# Reviewing a minibinder interface with an IrrE N-terminal-like protein

The target is an IrrE N-terminal-like domain-containing protein from Aneurinibacillus, and the sequence used here may be just one domain of it.

Target sequence: MFDLSLYKPTYVENWIEEVYQTNGILTPADMDIERIAEVFGGKVVDTKAKSHVRWEDDEDNFFVIFLNNALDELSKRSDFHHELCHPLQHAGNQERIPEAFKELQERQARTFQLYASIPFFMLRKLPIPQYENEAIDVLSKEFRVPYELAAERLHQIRRRLLQVRLDIQFSTYIQEEERKINGEMIRYKLND

The site is mostly helical. One stretch, from Gln156 to Ile174, runs from the basic Arg159 and Arg160, past Gln163 and Asp167, to the aromatic Phe170 and Tyr173. Another spans Glu103 to Thr111 and includes Arg107, while Thr10, Tyr11 and Val12 contribute from near the N-terminus. The binder is an 86-residue miniprotein that meets the site mainly through its helices 3 and 4.

Starting binder: MLTNEELFEKLKSSPDGVKEIESVIKSLAKDAGDPNLPPDFAKRSAYIVLVAASSFEELVDLIVDRLEERNIYVAKSAVIEKLKKL

The two are predicted to dock like this:
Amino acid sequence: MFDLSLYKPTYVENWIEEVYQTNGILTPADMDIERIAEVFGGKVVDTKAKSHVRWEDDEDNFFVIFLNNALDELSKRSDFHHELCHPLQHAGNQERIPEAFKELQERQARTFQLYASIPFFMLRKLPIPQYENEAIDVLSKEFRVPYELAAERLHQIRRRLLQVRLDIQFSTYIQEEERKINGEMIRYKLND
Amino acid sequence: MLTNEELFEKLKSSPDGVKEIESVIKSLAKDAGDPNLPPDFAKRSAYIVLVAASSFEELVDLIVDRLEERNIYVAKSAVIEKLKKL
């Protein structure tokens, strides 16, 4: 079950949406990684080595994303969005992150990767099939990302939609329980 | 010493399970430098993740994802560690 109307984009997603829309990146077809890099203040270069990113921790925050030229197009796009996170995490709004926790840093990068490579504001305009495998295929093909990345994004969105539904149900249930308790307490005090 | 799934079953069946997970969520947020959660966030989150999870692994994943919605990033190993101390 896939009801996108309940999804609430996070602060990071809203920020990515604002940057993309301000720069004319409105559809999956607009998502040229060289252009996206330029929009965020960097550039893309091919390398024979493993994909990585380098930047100076200075006022310009200029960065260069190096993409392994042995990768196919989908994998390059995936690596691009993953590496893009690292220089942007040092932007002024990012709180101090313990650098000793490699797992934490890579989780931040994976989460950013999901948001930036498959933006919700573009995804919600697509005719998403109800069956999971078909939905993943649509996302992978439209956003030109590996099946695994599209699957993880879809699962993330579905988990958050379920959590929103449960949160609404919980709020309603708690309000009813509070009304019953307050009513019993008032009646108890009056009948004393 | 409980296995992961035995701990999960204990939390799922315990009348205190939600309260225990609420304390874990508050502790994780505090350790991450964001002690000012909305008043009911940890309690709502604990209820939601315990109801939705069908395994210990899924419980951990849901806790991580719930905090991630508030831009709070925690390692799965840290979640597991705090759950095992219950």

Every structure and binding effect described here comes from computer prediction, not measurement. Each variant makes one swap in the binder and is compared with the parent sequence, meaning the best design up to that point.

## Helix 4 and the following loop

Leu62→Glu, in helix 4, is computed to be favorable and enters the parent sequence. Both side chains rest against the target's Arg159. An acid may suit this basic neighborhood better than a leucine, but no salt bridge appears, so the contacts do not clearly explain the gain. Elsewhere, binder Tyr47 picks up target Tyr173, while hydrogen bonds to the target's Ser171 and Gln163 are lost.

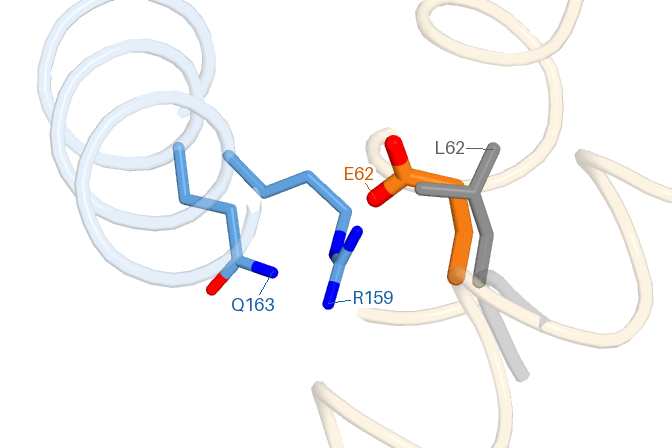
Leu62→Glu beside Arg159 and Gln163, with the old side chain in gray, the new one in orange and target residues in blue. The close-ups each come from a single predicted structure, whose polar contacts are dashed; some don't hold up in repeat predictions, and the text doesn't count them.

Val64→Gln, on the same helix, is also computed to be favorable and is kept. Valine hardly reaches the target's Arg107, whereas glutamine lies against it and forms a hydrogen bond. The extra length and an amide able to accept a bond from arginine probably account for the benefit.

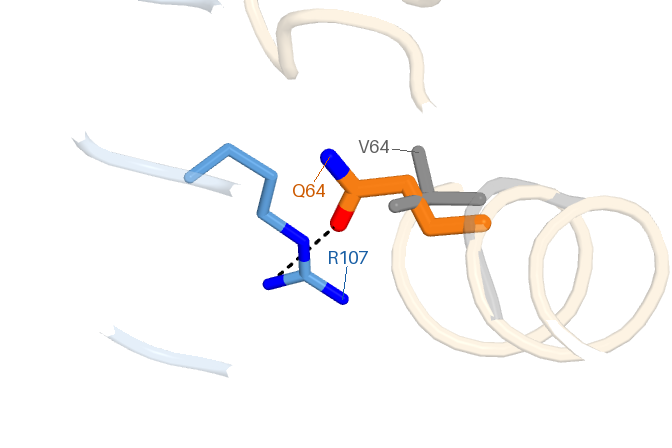
Val64→Gln with the target's Arg107.

In the loop after helix 4, Asn71→Glu is computed to be favorable, and the parent sequence takes it up. Asparagine only grazes the target's Tyr11 and Val12. Glutamate hydrogen-bonds to the backbone of both and leans on Tyr11, suggesting that a longer hydrogen-bond acceptor can make use of this exposed main chain.

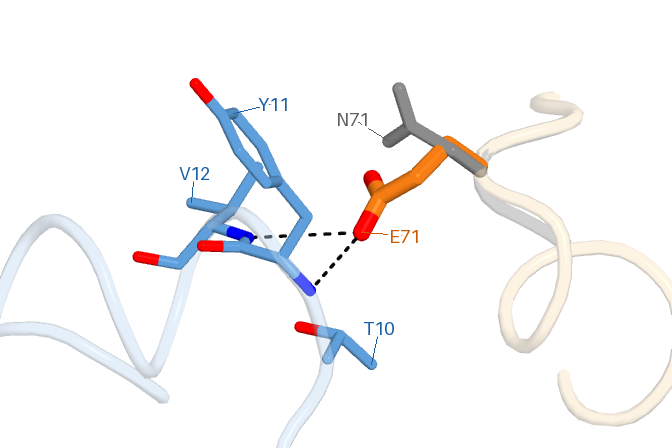
Asn71→Glu near the target's Thr10, Tyr11 and Val12.

## Helix 3 and the edges of the site

Ile48→Val, in helix 3, is computed to be unfavorable and is dropped. Valine keeps the isoleucine's contacts with target Gln163, Leu166 and Asp167, and even adds Phe170. No lost partner explains the result, though the smaller side chain may fill the space less snugly.

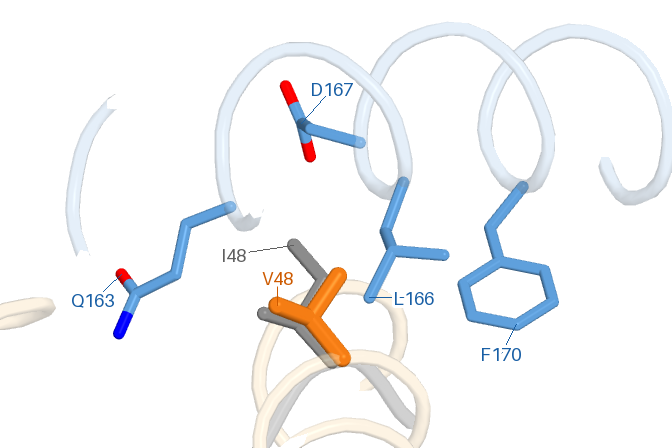
Ile48→Val among the target's Gln163, Leu166, Asp167 and Phe170.

Back in the loop, Glu71→Lys is computed to be strongly unfavorable. The bonds to the backbone of target Tyr11 and Val12 disappear, lysine finds no lasting partner, and the binder shifts on the target. A positive amine cannot accept hydrogen bonds from backbone NH groups as a carboxylate can, which may be why this anchor gives way. Glu71 stays.

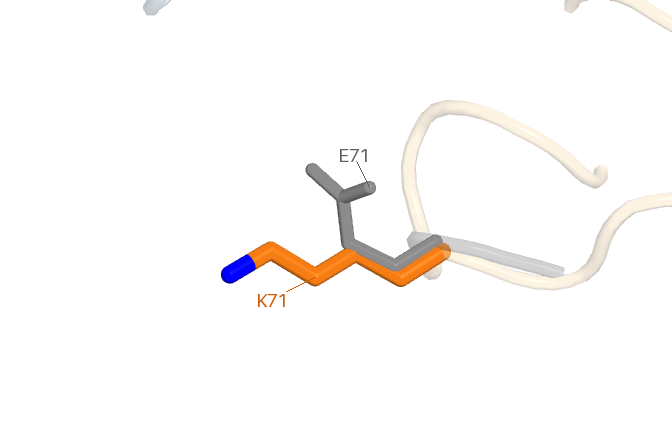
Glu71→Lys, with the old binder overlaid on the new pose and no target residue near enough to be drawn.

The helix 3 swap Arg44→Lys is computed to be about neutral, so the parent sequence keeps arginine. Lysine preserves the salt bridge to target Asp167 and the contact with Ser171, to which it adds a hydrogen bond. Either long, positive side chain appears to serve.

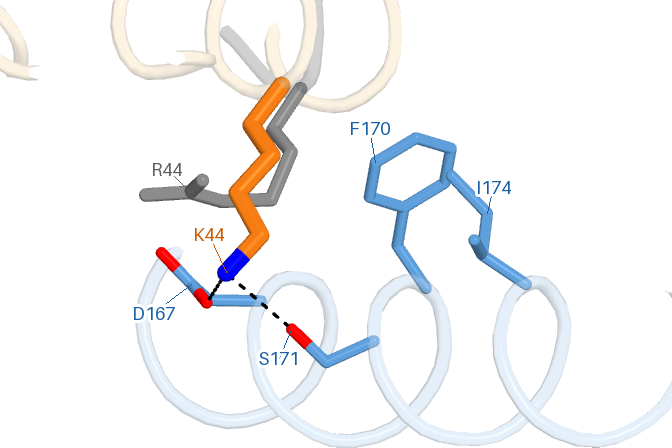
Arg44→Lys with the target's Asp167, Phe170, Ser171 and Ile174.

For Lys76→Leu, in helix 5, the computed effect is strongly unfavorable, and the swap is discarded. Lysine only brushes the target's Glu103, while the leucine variant makes a backbone hydrogen bond to it. Farther away, binder Asp61 leaves target Arg159 and binder Glu62 loses its backbone hydrogen bond with target Gln163. Removing a positive charge near Glu103 may matter, but the local contacts do not account for so large a penalty.

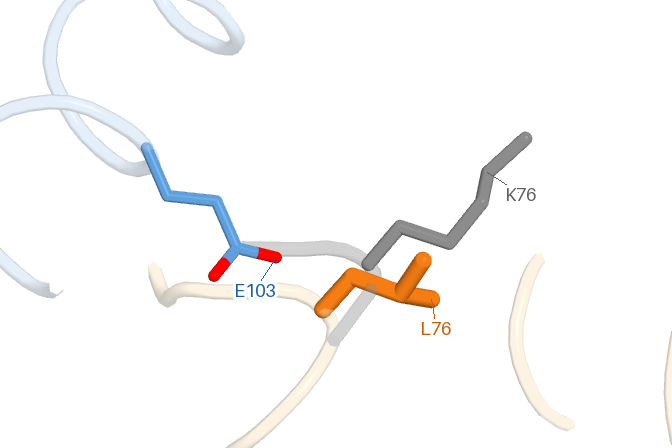
Lys76→Leu beside the target's Glu103.

Arg44→Tyr, again in helix 3, is computed to be highly unfavorable and is not kept. The prediction yields no reliable placement of the binder, so the tyrosine's contacts cannot be read. It lacks the charge that lets both arginine and lysine pair with target Asp167, and its rigid ring may also fit poorly.

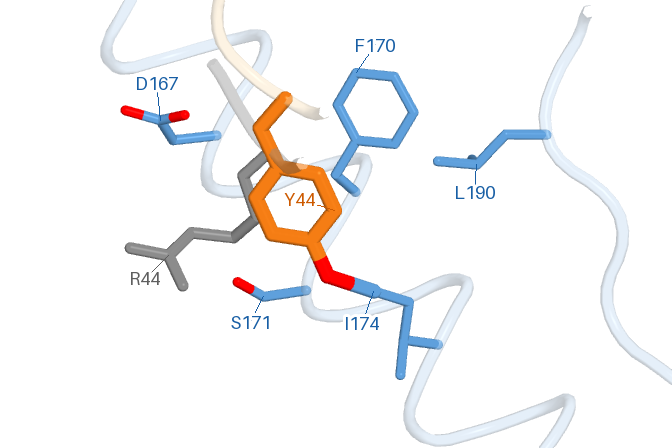
Arg44→Tyr with the target's Asp167, Phe170, Ser171, Ile174 and Leu190.

Farther along helix 3, Ala52→Lys is computed to be very unfavorable. Alanine sits against the target's Leu162. Lysine touches Leu162 and Leu166 but brings its positive charge close to Arg159, and binder Ile48, Val51 and Asp61 each lose a contact. Repulsion and crowding are both plausible causes, and the alanine is retained.

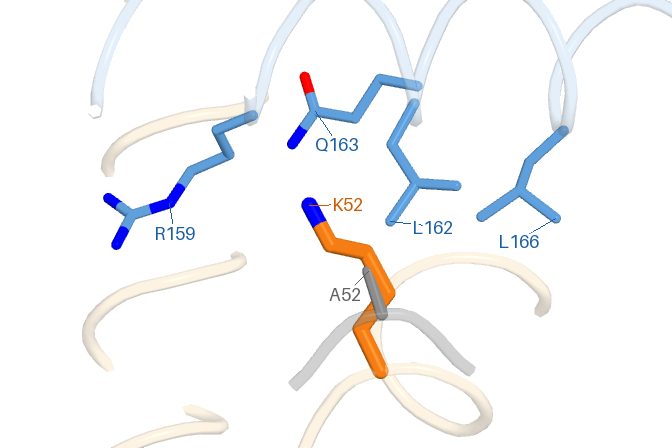
Ala52→Lys near the target's Arg159, Leu162, Gln163 and Leu166.

## Helix 4 along Arg159, Arg160 and Gln163

Glu62→Arg is computed to be unfavorable and is set aside. In the current parent sequence, Glu62 touches target Arg159 and hydrogen-bonds to Gln163, with both a side-chain and a backbone bond. Arginine keeps only the Arg159 contact. Losing those bonds while placing one positive charge beside another probably explains the decline.

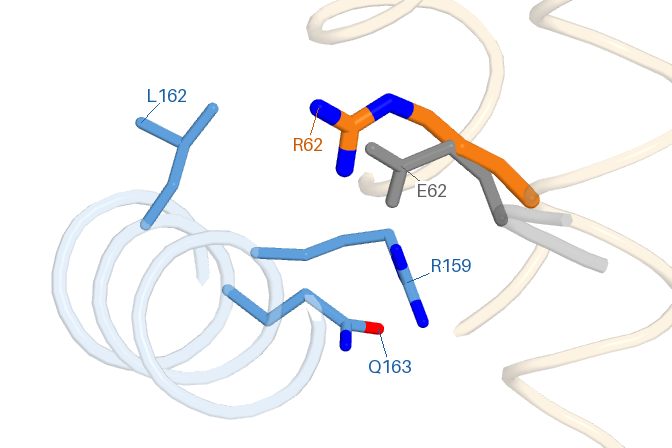
Glu62→Arg with the target's Arg159, Leu162 and Gln163.

A turn along the helix, Asp65→Gln is computed to be strongly unfavorable. Aspartate forms salt bridges with the target's Arg159 and Arg160, whereas neutral glutamine merely rests against Arg159. Binder Glu62 now pairs with Arg159, but this apparently cannot replace an acid positioned to engage both arginines. Asp65 remains.

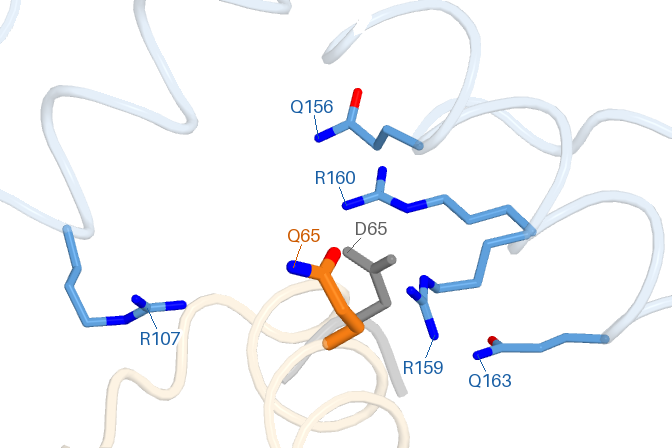
Asp65→Gln among the target's Arg107, Gln156, Arg159, Arg160 and Gln163.

Next door, Arg66→Met is likewise computed to be strongly unfavorable and is rejected. Methionine keeps the contact with target Gln163 but cannot form arginine's salt bridge to Asp167. Binder Glu68 also loses its pairing with target Arg160. A long side chain alone seems insufficient here without the charge at its tip.

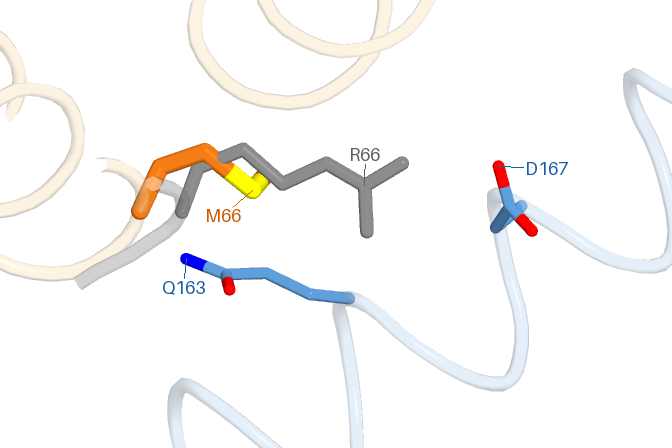
Arg66→Met with the target's Gln163 and Asp167.

Glu62→Gln is computed to be favorable, and this variant becomes the parent sequence. Glutamine makes the same contact with target Arg159 and the same hydrogen bonds with Gln163, so the contacts leave the gain unexplained. Set beside leucine, glutamate and arginine, it suggests that the position prefers a medium-length polar side chain and needs no negative charge. A neutral amide might sit more easily near the binder's own Asp61 and Asp65.

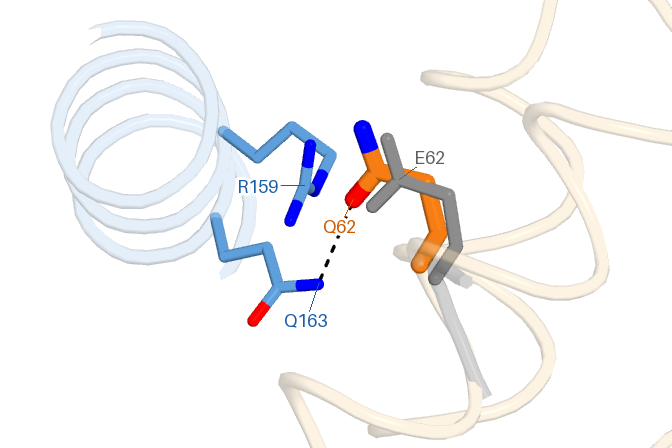
Glu62→Gln beside the target's Arg159 and Gln163.

## The end of helix 4 and the rim

Glu69→Ile, near the end of helix 4, is computed to be markedly unfavorable, so glutamate stays. In the parent sequence it makes only glancing contact with target Thr10, and isoleucine holds no consistent contact. Yet the binder shifts, and its Asp65 no longer nestles against target Arg160. Direct contacts explain little, though the lost charge near a basic patch, or a branched side chain less suited to a helix, could contribute.

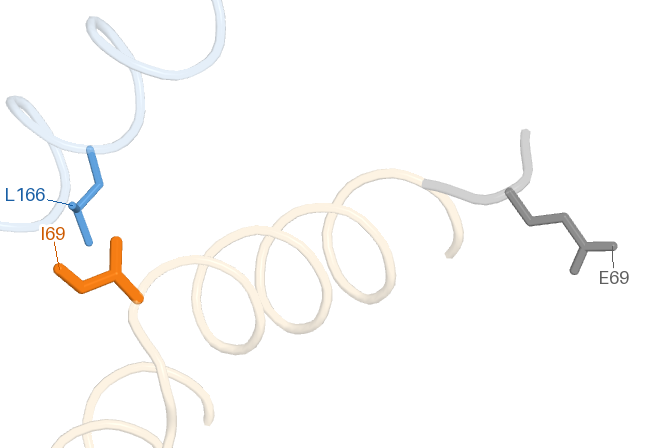
Glu69→Ile, with the old binder overlaid on the new pose and the target's Leu166 drawn.

In helix 3, Lys43→Arg is computed to make essentially no difference and is not adopted. Lysine touches the target's Ile174, while arginine has no persistent partner. This peripheral contact seems to contribute little.

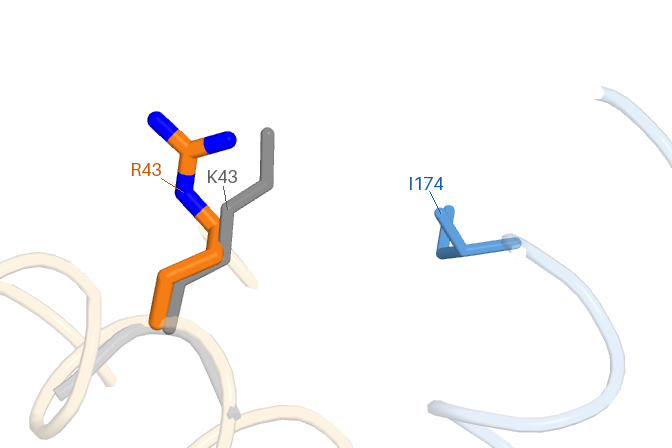
Lys43→Arg near the target's Ile174.

The helix 4 swap Glu68→Tyr is computed to be strongly unfavorable and is dropped. Glutamate forms salt bridges with target Arg107 and Arg160 and hydrogen-bonds to Thr111, tying the site's main helical stretches together. Tyrosine only skims these residues and Tyr115. Binder Gln64 also loses its packing against Arg107, and binder Glu71 its hold on target Val12, so the acid probably supports the neighboring contacts too.

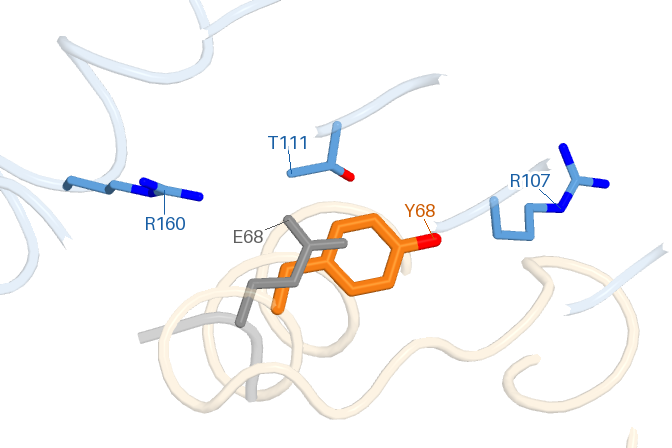
Glu68→Tyr with the target's Arg107, Thr111 and Arg160.

Glu71→Asp, in the loop, is computed to be unfavorable, leaving glutamate in place. In this parent sequence, Glu71 touches target Val12 and bonds to its backbone. Aspartate bonds to the backbone of Tyr11 instead, and binder Tyr73 loses target Leu104. Since the charge is unchanged and the similarly short asparagine also trails glutamate, reach appears to matter.

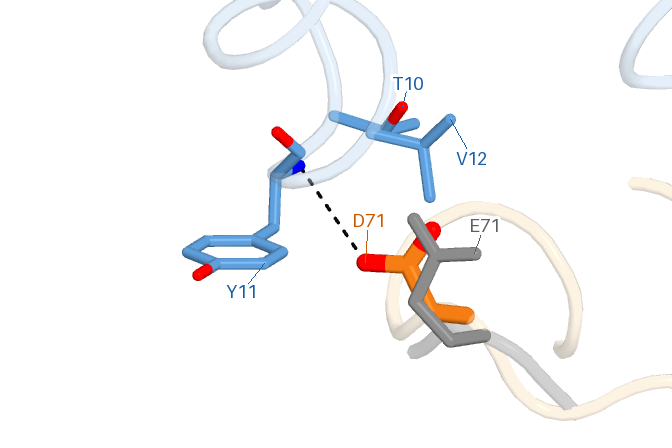
Glu71→Asp near the target's Thr10, Tyr11 and Val12.

## What the target wants from a binder

The best design overall carries Leu62→Gln, Val64→Gln and Asn71→Glu. It is computed to be far more favorable than the starting binder, and its interface is predicted with confidence.

Final binder: MLTNEELFEKLKSSPDGVKEIESVIKSLAKDAGDPNLPPDFAKRSAYIVLVAASSFEELVDQIQDRLEEREIYVAKSAVIEKLKKL

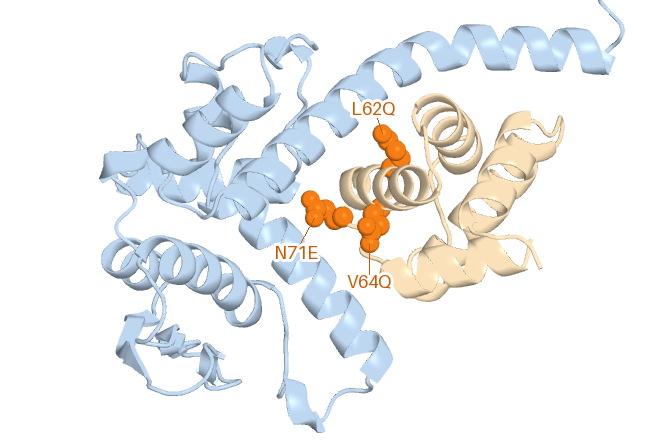
The whole final complex, with the target in pale blue, the binder in pale orange and the side chains that differ from the start as orange spheres.

The predictions favor a binder whose charges complement the site. Acids at binder positions 65 and 68 engage the target's Arg107, Arg159 and Arg160. Positive side chains face target Asp167, with arginine at binder position 66 and either arginine or lysine at 44.

Around these, the predictions favor polar side chains with enough reach: Gln62 for the target's Gln163, Gln64 for Arg107 and Glu71 for the backbone at Val12. On helix 3, they prefer isoleucine to valine at 48 and alanine to lysine at 52, facing the target's Leu166 and Leu162. Binder Tyr47 and Tyr73 add aromatic packing, although neither is varied here, and position 43 accepts lysine or arginine.

The predictions disfavor removing the salt-bridging charges, bringing positive charge near the target's Arg159, and shortening or reversing the acid at binder position 71. They also argue against hydrophobic replacements for binder Glu69 and Lys76, where the swaps tried are costly even though both residues make little direct contact.